Designing a nanobody against a bacterial cytochrome c

The nanobody covered a largely hydrophobic loop of cytochrome c from a Chitinophagaceae bacterium, along with neighbouring helices and loops. All complexes described here were modelled, so the binding outcomes are predictions rather than measurements.

Target sequence: MRFFYSIAISVVMISCNNSSGKQAGNKINPNIDAAGLYSMHCASCHKCDIDFTGPSLKGAADRWKDPELMYEFIRNPISVIQKDSYAAELQKKYKTVMIPSMLSREEIDAVLDYCNNQ

Starting nanobody: EVQLVESGGGLVQPGGSLRLSCAASGRLFGLLFHGWYRQAPGKGRELVAGIYVRPPRKGYADSVKGRFTISRDNAKNTLYLQMNSLRPEDTAVYYCAFFGLVDGHTQPSFKVYWGQGTLVTVSS

In silico complex, binder last:
Amino acid sequence: MRFFYSIAISVVMISCNNSSGKQAGNKINPNIDAAGLYSMHCASCHKCDIDFTGPSLKGAADRWKDPELMYEFIRNPISVIQKDSYAAELQKKYKTVMIPSMLSREEIDAVLDYCNNQ
Amino acid sequence: EVQLVESGGGLVQPGGSLRLSCAASGRLFGLLFHGWYRQAPGKGRELVAGIYVRPPRKGYADSVKGRFTISRDNAKNTLYLQMNSLRPEDTAVYYCAFFGLVDGHTQPSFKVYWGQGTLVTVSS
Repeated sequence: MRFFYSIAISVVMISCNNSSGKQAGNKINPNIDAAGLYSMHCASCHKCDIDFTGPSLKGAADRWKDPELMYEFIRNPISVIQKDSYAAELQKKYKTVMIPSMLSREEIDAVLDYCNNQ
Repeated sequence: EVQLVESGGGLVQPGGSLRLSCAASGRLFGLLFHGWYRQAPGKGRELVAGIYVRPPRKGYADSVKGRFTISRDNAKNTLYLQMNSLRPEDTAVYYCAFFGLVDGHTQPSFKVYWGQGTLVTVSS
């Protein structure tokens, strides 16, 4: 009982919040129309909160072990399917091909933030 | 039934130019994303340049920005890739690819339609 209590508190507070170092420079640009980008680039295949033709976008960044592969996947899904097991699992599960979205990192971050708040 | 036909590949010296063409049926030309891919020996197929039809937006791989230009001619149902300042590392088979929702009997699906490829060799 005491071990759960002590370990959980110390691990959570120190490591996880600071581990967003890859996101440390990823402030959401308020001038990006995230809802518009989602509607134009993503909504035909994705919902924010449920699976559809593709997986839900809420929490999507956390499902990628390497965030750099997520950005590459969104811009070039076929190349990443050939080299990453998670991307290959997505292709196998949804049995369809994601259309490349030639969005910037800032735009991708804005869309994912939009979907995280839906 | 549905064909994408690339042309314009060949042997060119470094610094030279080529223009690739991809003729498509009108049905394919209405699809959502038109791209040029390339595959060098021993490597995977990579996206070089793309046009998203709705909204209209172009994108390029970092390795080709400023040297390659993608364009469409809607009257001819043709996708183009203008390749300038060619380098030996641009040597590859180049493919056009069209992504989108197509006719389905029981379920709509997103599919990729590939051309057969055109070889570009950049060599002295």

Numbering is sequential along each chain and follows no antibody scheme. At the start, the binder's CDR1 and CDR3 lay against the target loop from Thr96 to Met102, CDR2 reached target Met40, His41 and Glu107, and framework residues covered target Ile78.

The F110V mutant was predicted to associate far more readily than the starting design. In CDR3, Phe110 had rested against target Cys45 and Ile99. Valine kept the backbone hydrogen bond to target Thr96 and sat against Val97 and Ile99, while binder Phe33 and Arg57 gained contact with target Met102. The smaller side chain probably let the binder settle better along this loop. This mutant became the incumbent, the design on which further replacements were made.

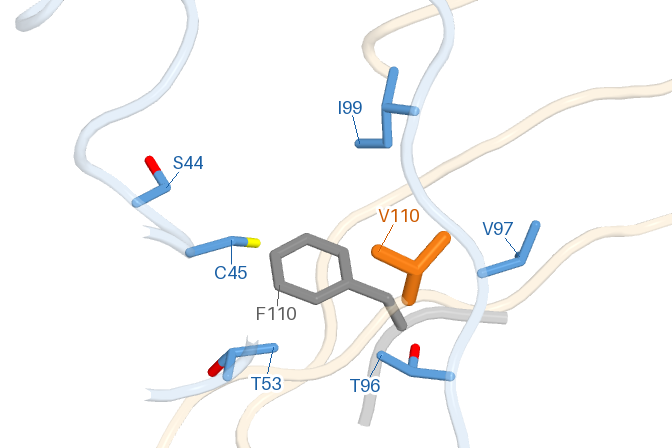
F110V is shown near target Cys45, Thr96, Val97 and Ile99, with the old side chain gray, the new one orange and the target's residues blue. Dashes in these pictures mark polar contacts in a single prediction; the discussion ignores those that don't recur across predictions.

Against the incumbent, F33I/P55Y/Q107W lost heavily on predicted affinity. Binder Ile33 and Tyr55 kept their predecessors' partners, but Trp107 in CDR3 gave up glutamine's hydrogen bond to the target Phe52 backbone and its contact with Thr53. That loss or a poorer fit at binder position 33 may have contributed.

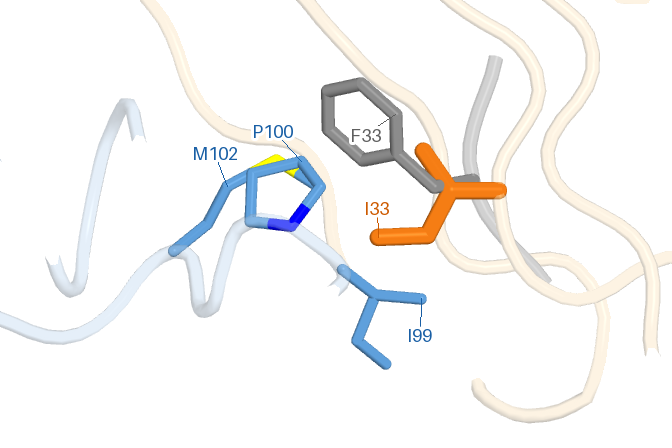
F33I is shown with target Ile99, Pro100 and Met102.

With F33M alone, predicted affinity decreased sharply. Phe33 in CDR1 had spanned target Ile99, Pro100 and Met102, whereas methionine reached only Ile99. A broad, rigid ring apparently suited this hydrophobic patch better than a flexible chain.

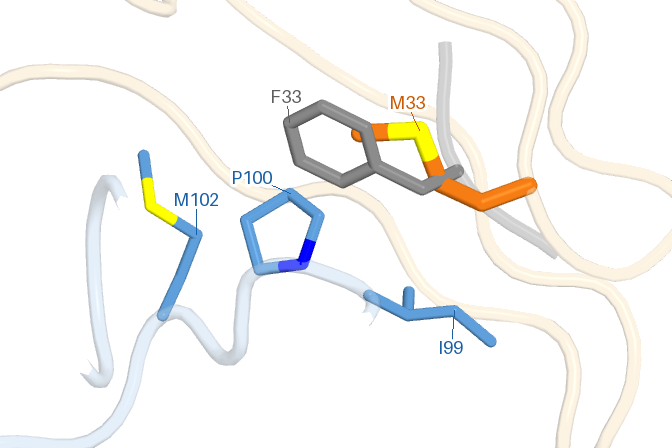
F33M is shown beside target Ile99, Pro100 and Met102.

For Q107S/S109T/V112F, all in CDR3, computed affinity declined steeply. Binder Ser107 lost glutamine's hold on target Phe52 and only grazed Thr53, and binder Thr109 found no lasting partner. Binder Phe112 gained packing against target Val97, but binder Phe99 lost it, suggesting that the two rings competed for space.

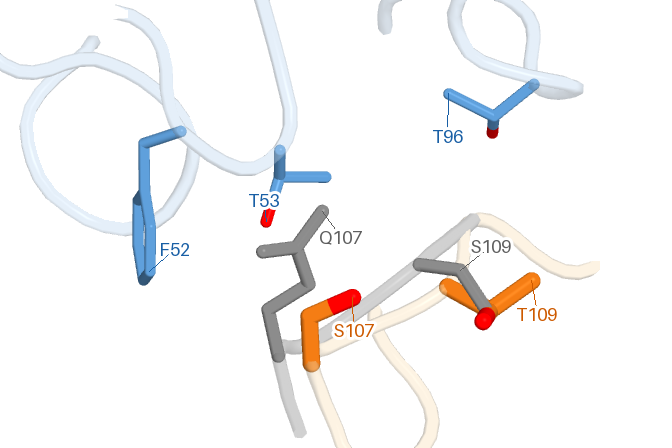
Q107S/S109T is shown with target Phe52, Thr53 and Thr96.

F99V/P108N/V110L greatly reduced predicted binding. These CDR3 positions had gripped target Phe52, Thr53, Ile78 and the hydrophobic loop. The mutant could not be placed reliably, so its contacts are unknown, although removing the widely engaged ring of binder Phe99 was a plausible cause.

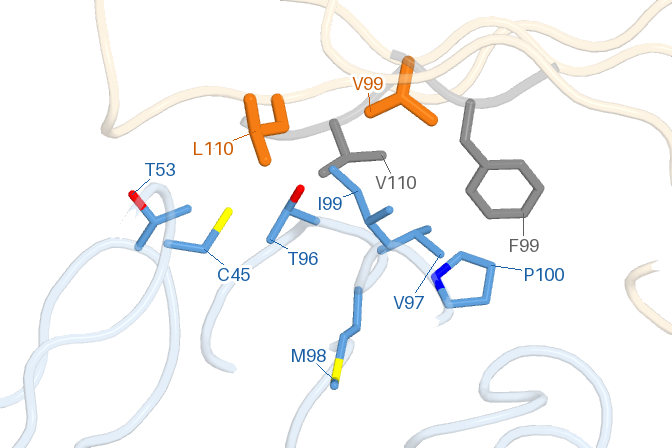
F99V/V110L is shown near target Thr96, Val97, Ile99 and Pro100.

Judged against the incumbent, Y52V/K58T/F99Y conferred essentially no change in predicted binding and was not kept. In CDR2, Val52 traded tyrosine's contacts with target His41 and Ile99 for Met102, and Thr58 stayed peripheral. Binder Tyr99 lost target Ile78 but still covered Val97, Ile99 and Pro100, suggesting that another aromatic ring could serve.

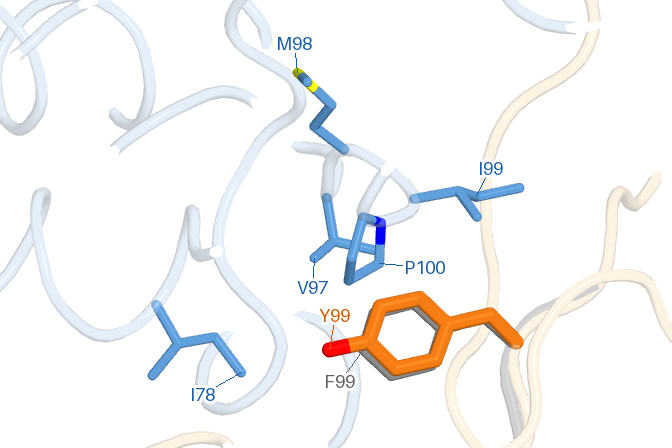
F99Y is shown with target Ile78, Val97, Ile99 and Pro100, the old binder superimposed on the new pose.

G50A/G59D/S109N was predicted to associate less readily than the incumbent. Binder Asn109 gained a hydrogen bond to target Thr96 and binder Asp59 met target Met102, yet binder Phe33 came away from target Ile99 and Met102. Giving two CDR2 glycines side chains may have shifted how the binder sat.

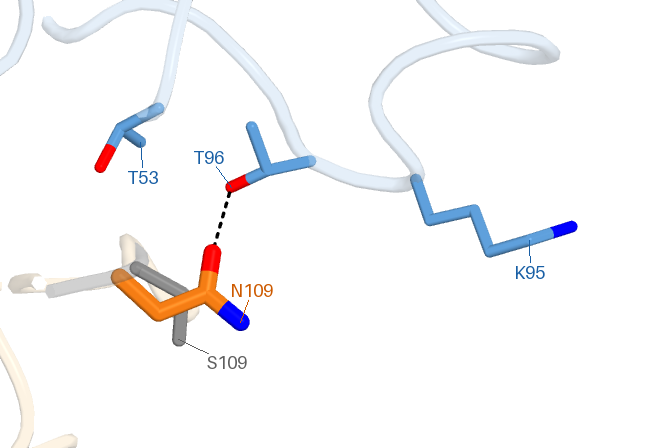
S109N is shown with target Thr53, Lys95 and Thr96.

K58T/Q107R won on predicted affinity and became the incumbent. Binder Thr58, like the lysine, only brushed target Met102. Binder Arg107 lay against target Phe52 and Thr53, without glutamine's hydrogen bond in this model, and binder Ser109 gained one to target Thr96. Arginine's long chain can pack against a ring, but these modest changes did not clearly explain the gain.

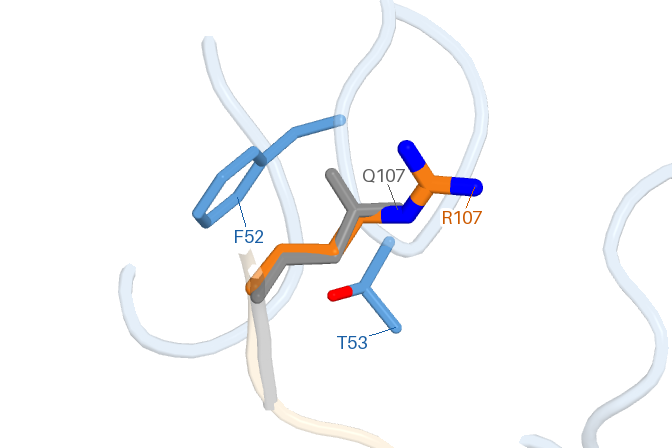
Q107R is shown with target Phe52 and Thr53.

With Y52V/P55T/V112L, predicted affinity increased, and all three were carried forward. Binder Val52 left tyrosine's partners, target Met40, His41 and Ile99, for Met102. Binder Thr55 covered both Met40 and His41 of the target, where proline had reached only Met40, and binder Leu112 remained marginal. Threonine may have taken over the helix surface that tyrosine vacated.

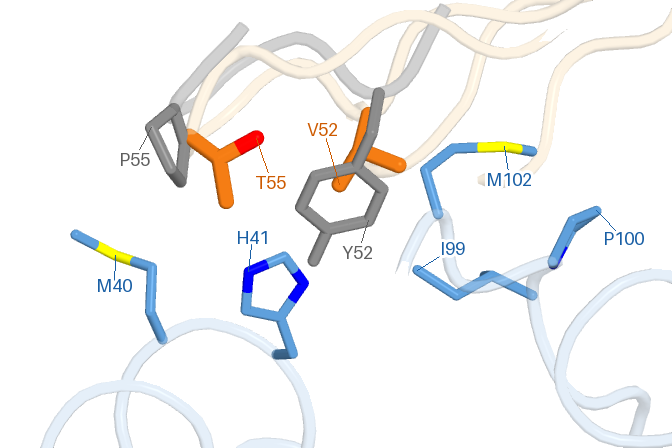
Y52V/P55T is shown with target Met40, His41, Ile99 and Met102.

For P108I, computed affinity declined. Isoleucine preserved the backbone hydrogen bond to target Thr53 but lost proline's packing against Phe52. Neighbouring binder Arg107 also let go of both residues, including a hydrogen bond to the Phe52 backbone present in the incumbent. Proline's rigid ring probably held this part of CDR3 in shape.

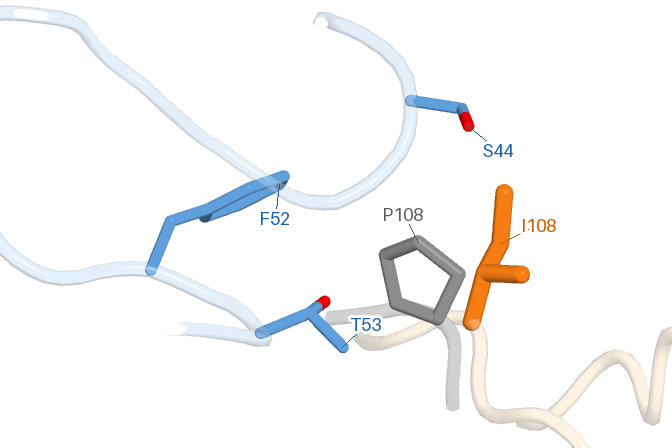
P108I is shown with target Ser44, Phe52 and Thr53.

R57L/R107T/S109V strongly reduced predicted binding. Arg57 in CDR2 had formed a salt bridge with target Glu107, bonded to the Met102 backbone and leaned on His41 and Met102. Leucine, which can make neither polar interaction, merely skimmed His41. Binder Thr107 kept only its packing with target Phe52 and binder Val109 added little, so the cost may have been shared.

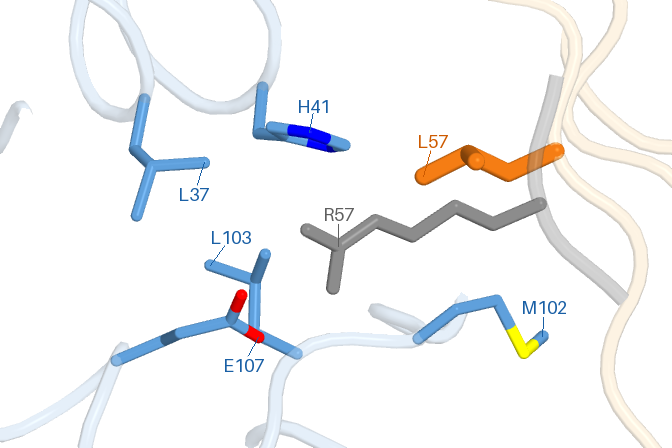
R57L is shown with target His41, Met102 and Glu107.

Compared with the incumbent, R54H/R57N/P108N conferred much weaker predicted binding. Binder Asn57, short and neutral, lost arginine's links to target Glu107 and Met102. Binder His54 lost a hydrogen bond to target Ser44, while binder Asn108 gained one to that residue's backbone but left target Phe52. Polarity alone seemed a poor substitute for arginine's reach and charge.

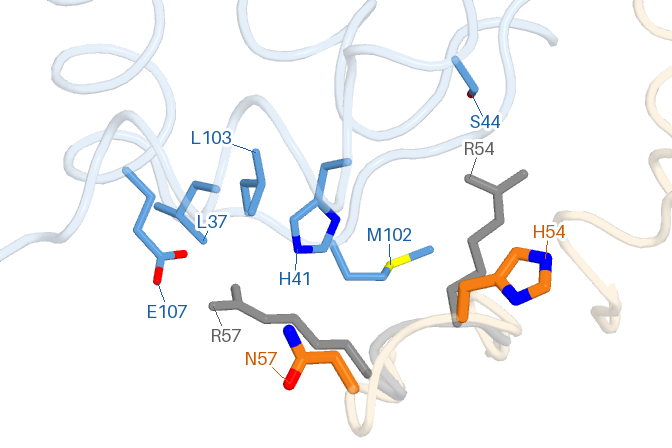
R54H/R57N is shown with target His41, Ser44, Met102 and Glu107.

V52L/T55I/P108I was expected to associate less readily than the incumbent. Binder Leu52 added contacts with target Ile99 and Ser101, but binder Ile55 lost target Met40. As with P108I alone, binder positions 107 and 108 came off target Phe52, which the extra CDR2 packing apparently could not offset.

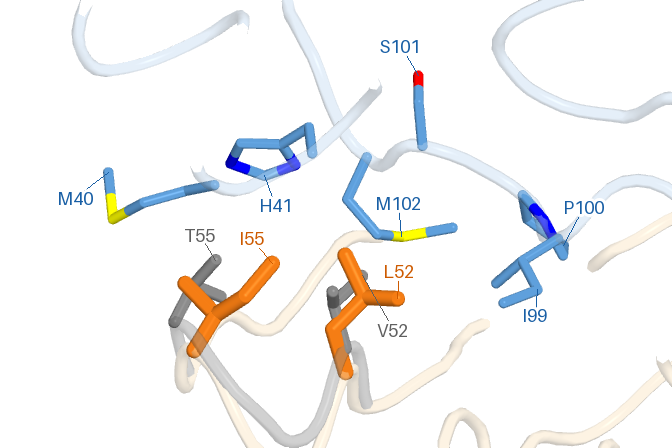
V52L/T55I is shown with target Met40, His41, Ile99, Ser101 and Met102.

Against the incumbent, R57H/S109Q lost on predicted affinity. Binder His57 still touched target Met102 but lacked the backbone hydrogen bond and the salt bridge to target Glu107. Binder Gln109 gained packing with target Thr96, probably too little to compensate.

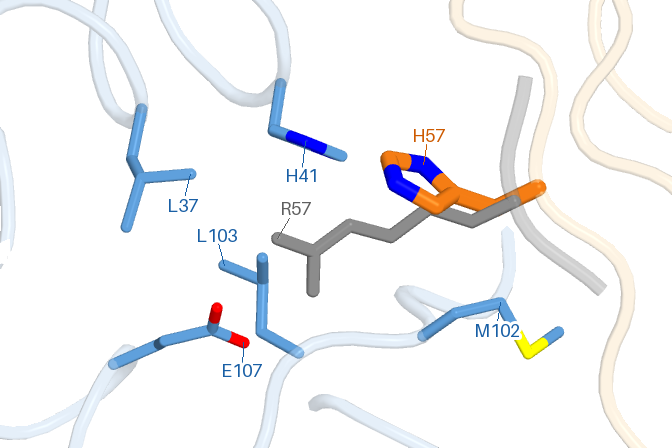
R57H is shown beside target His41, Met102 and Glu107.

With F33Y/V52F/F99V, predicted affinity fell sharply. The original three residues had together covered target Ile78, Val97, Ile99, Pro100 and Met102. No trustworthy arrangement emerged for the mutant. The same had happened with the earlier F99V combination, which cast suspicion on that replacement without isolating it.

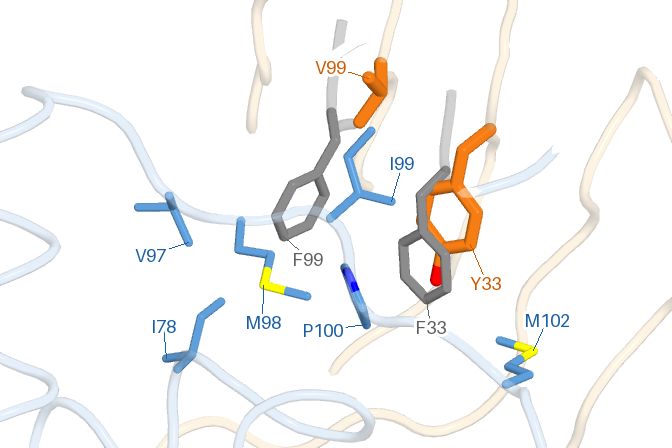
F33Y/F99V is shown with target Ile78, Val97, Ile99, Pro100 and Met102.

For L32R/F99Y/R107P, computed affinity held about steady, and the incumbent stayed. Arg32 in CDR1 met target Ile99 as leucine had, and binder Tyr99 again covered the hydrophobic loop. Binder Pro107 lay against target Phe52 and Thr53 without a hydrogen bond, suggesting that packing there mattered more than the bond.

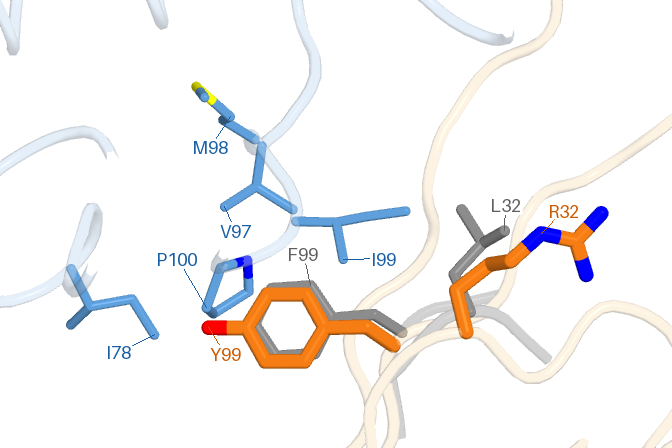
L32R/F99Y is shown with target Ile78, Val97, Ile99 and Pro100.

L32K/G100V/L101Q boosted predicted binding and became the incumbent. Binder Lys32 retained contact with target Ile99, and binder Val100, like the glycine, had no consistent target partner. In CDR3, Leu101 had only grazed target Cys45, whereas glutamine hydrogen-bonded to target Ser44. That polar match may have helped, though none of the three was tested alone.

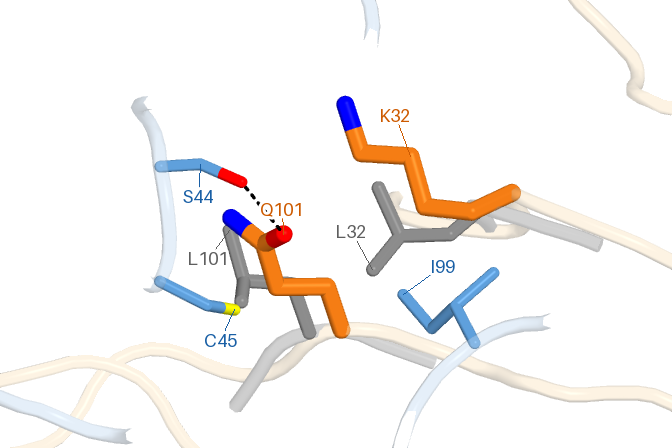
L32K/L101Q is shown with target Ser44, Cys45 and Ile99.

Judged against this incumbent, T55V/L112Q conferred diminished predicted binding. Binder Val55 kept threonine's contacts with target Met40 and His41, and binder Gln112 sat more firmly against target Val97 than leucine had. The contacts did not explain the decline.

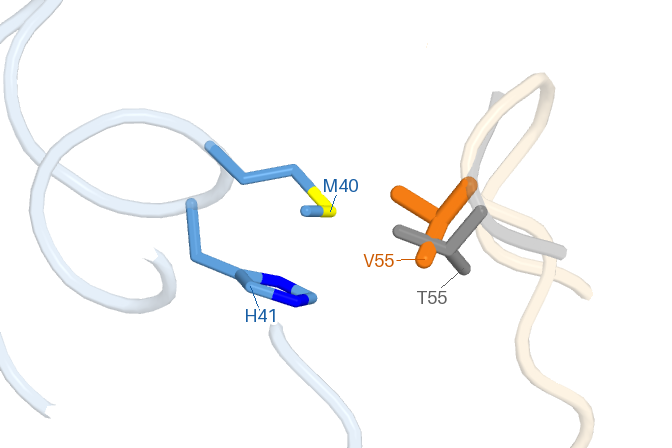
T55V is shown with target Met40 and His41.

The best design overall therefore carried L32K/Y52V/P55T/K58T/G100V/L101Q/Q107R/F110V/V112L. It was predicted to bind far better than the start, with a confidently modelled interface.

Final nanobody: EVQLVESGGGLVQPGGSLRLSCAASGRLFGLKFHGWYRQAPGKGRELVAGIVVRTPRTGYADSVKGRFTISRDNAKNTLYLQMNSLRPEDTAVYYCAFFVQVDGHTRPSVKLYWGQGTLVTVSS

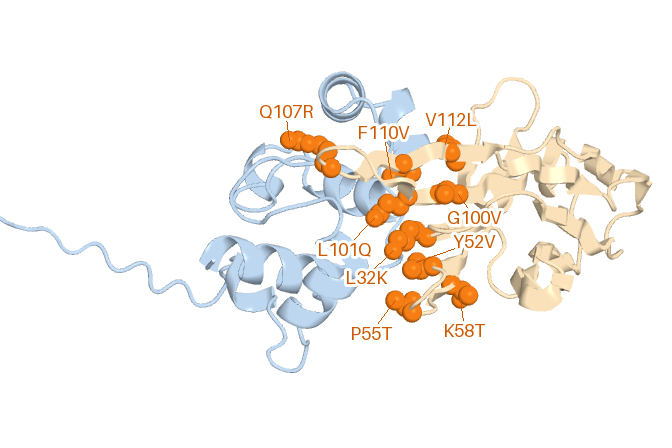
The whole final complex is shown with the target pale blue, the binder pale orange and the side chains that differ from the start as orange spheres.

For this target, the predictions favored aromatic rings over the hydrophobic loop, with phenylalanine at binder position 33 and phenylalanine or tyrosine at 99, alongside a compact valine at 110. Around that core, they favored binder Arg57 reaching target Glu107 and the Met102 backbone, binder Pro108 against target Phe52, and a residue at binder position 107, such as arginine or proline, able to pack beside it. Binder Val52 on target Met102, binder Thr55 on target Met40 and His41, and binder Gln101 at target Ser44 were supported only in combinations. The changes to avoid, by these predictions, were removing the ring at binder position 33 or 99, restoring phenylalanine at 110, and replacing Arg57 or Pro108, with the evidence for positions 57 and 99 coming entirely from combined replacements.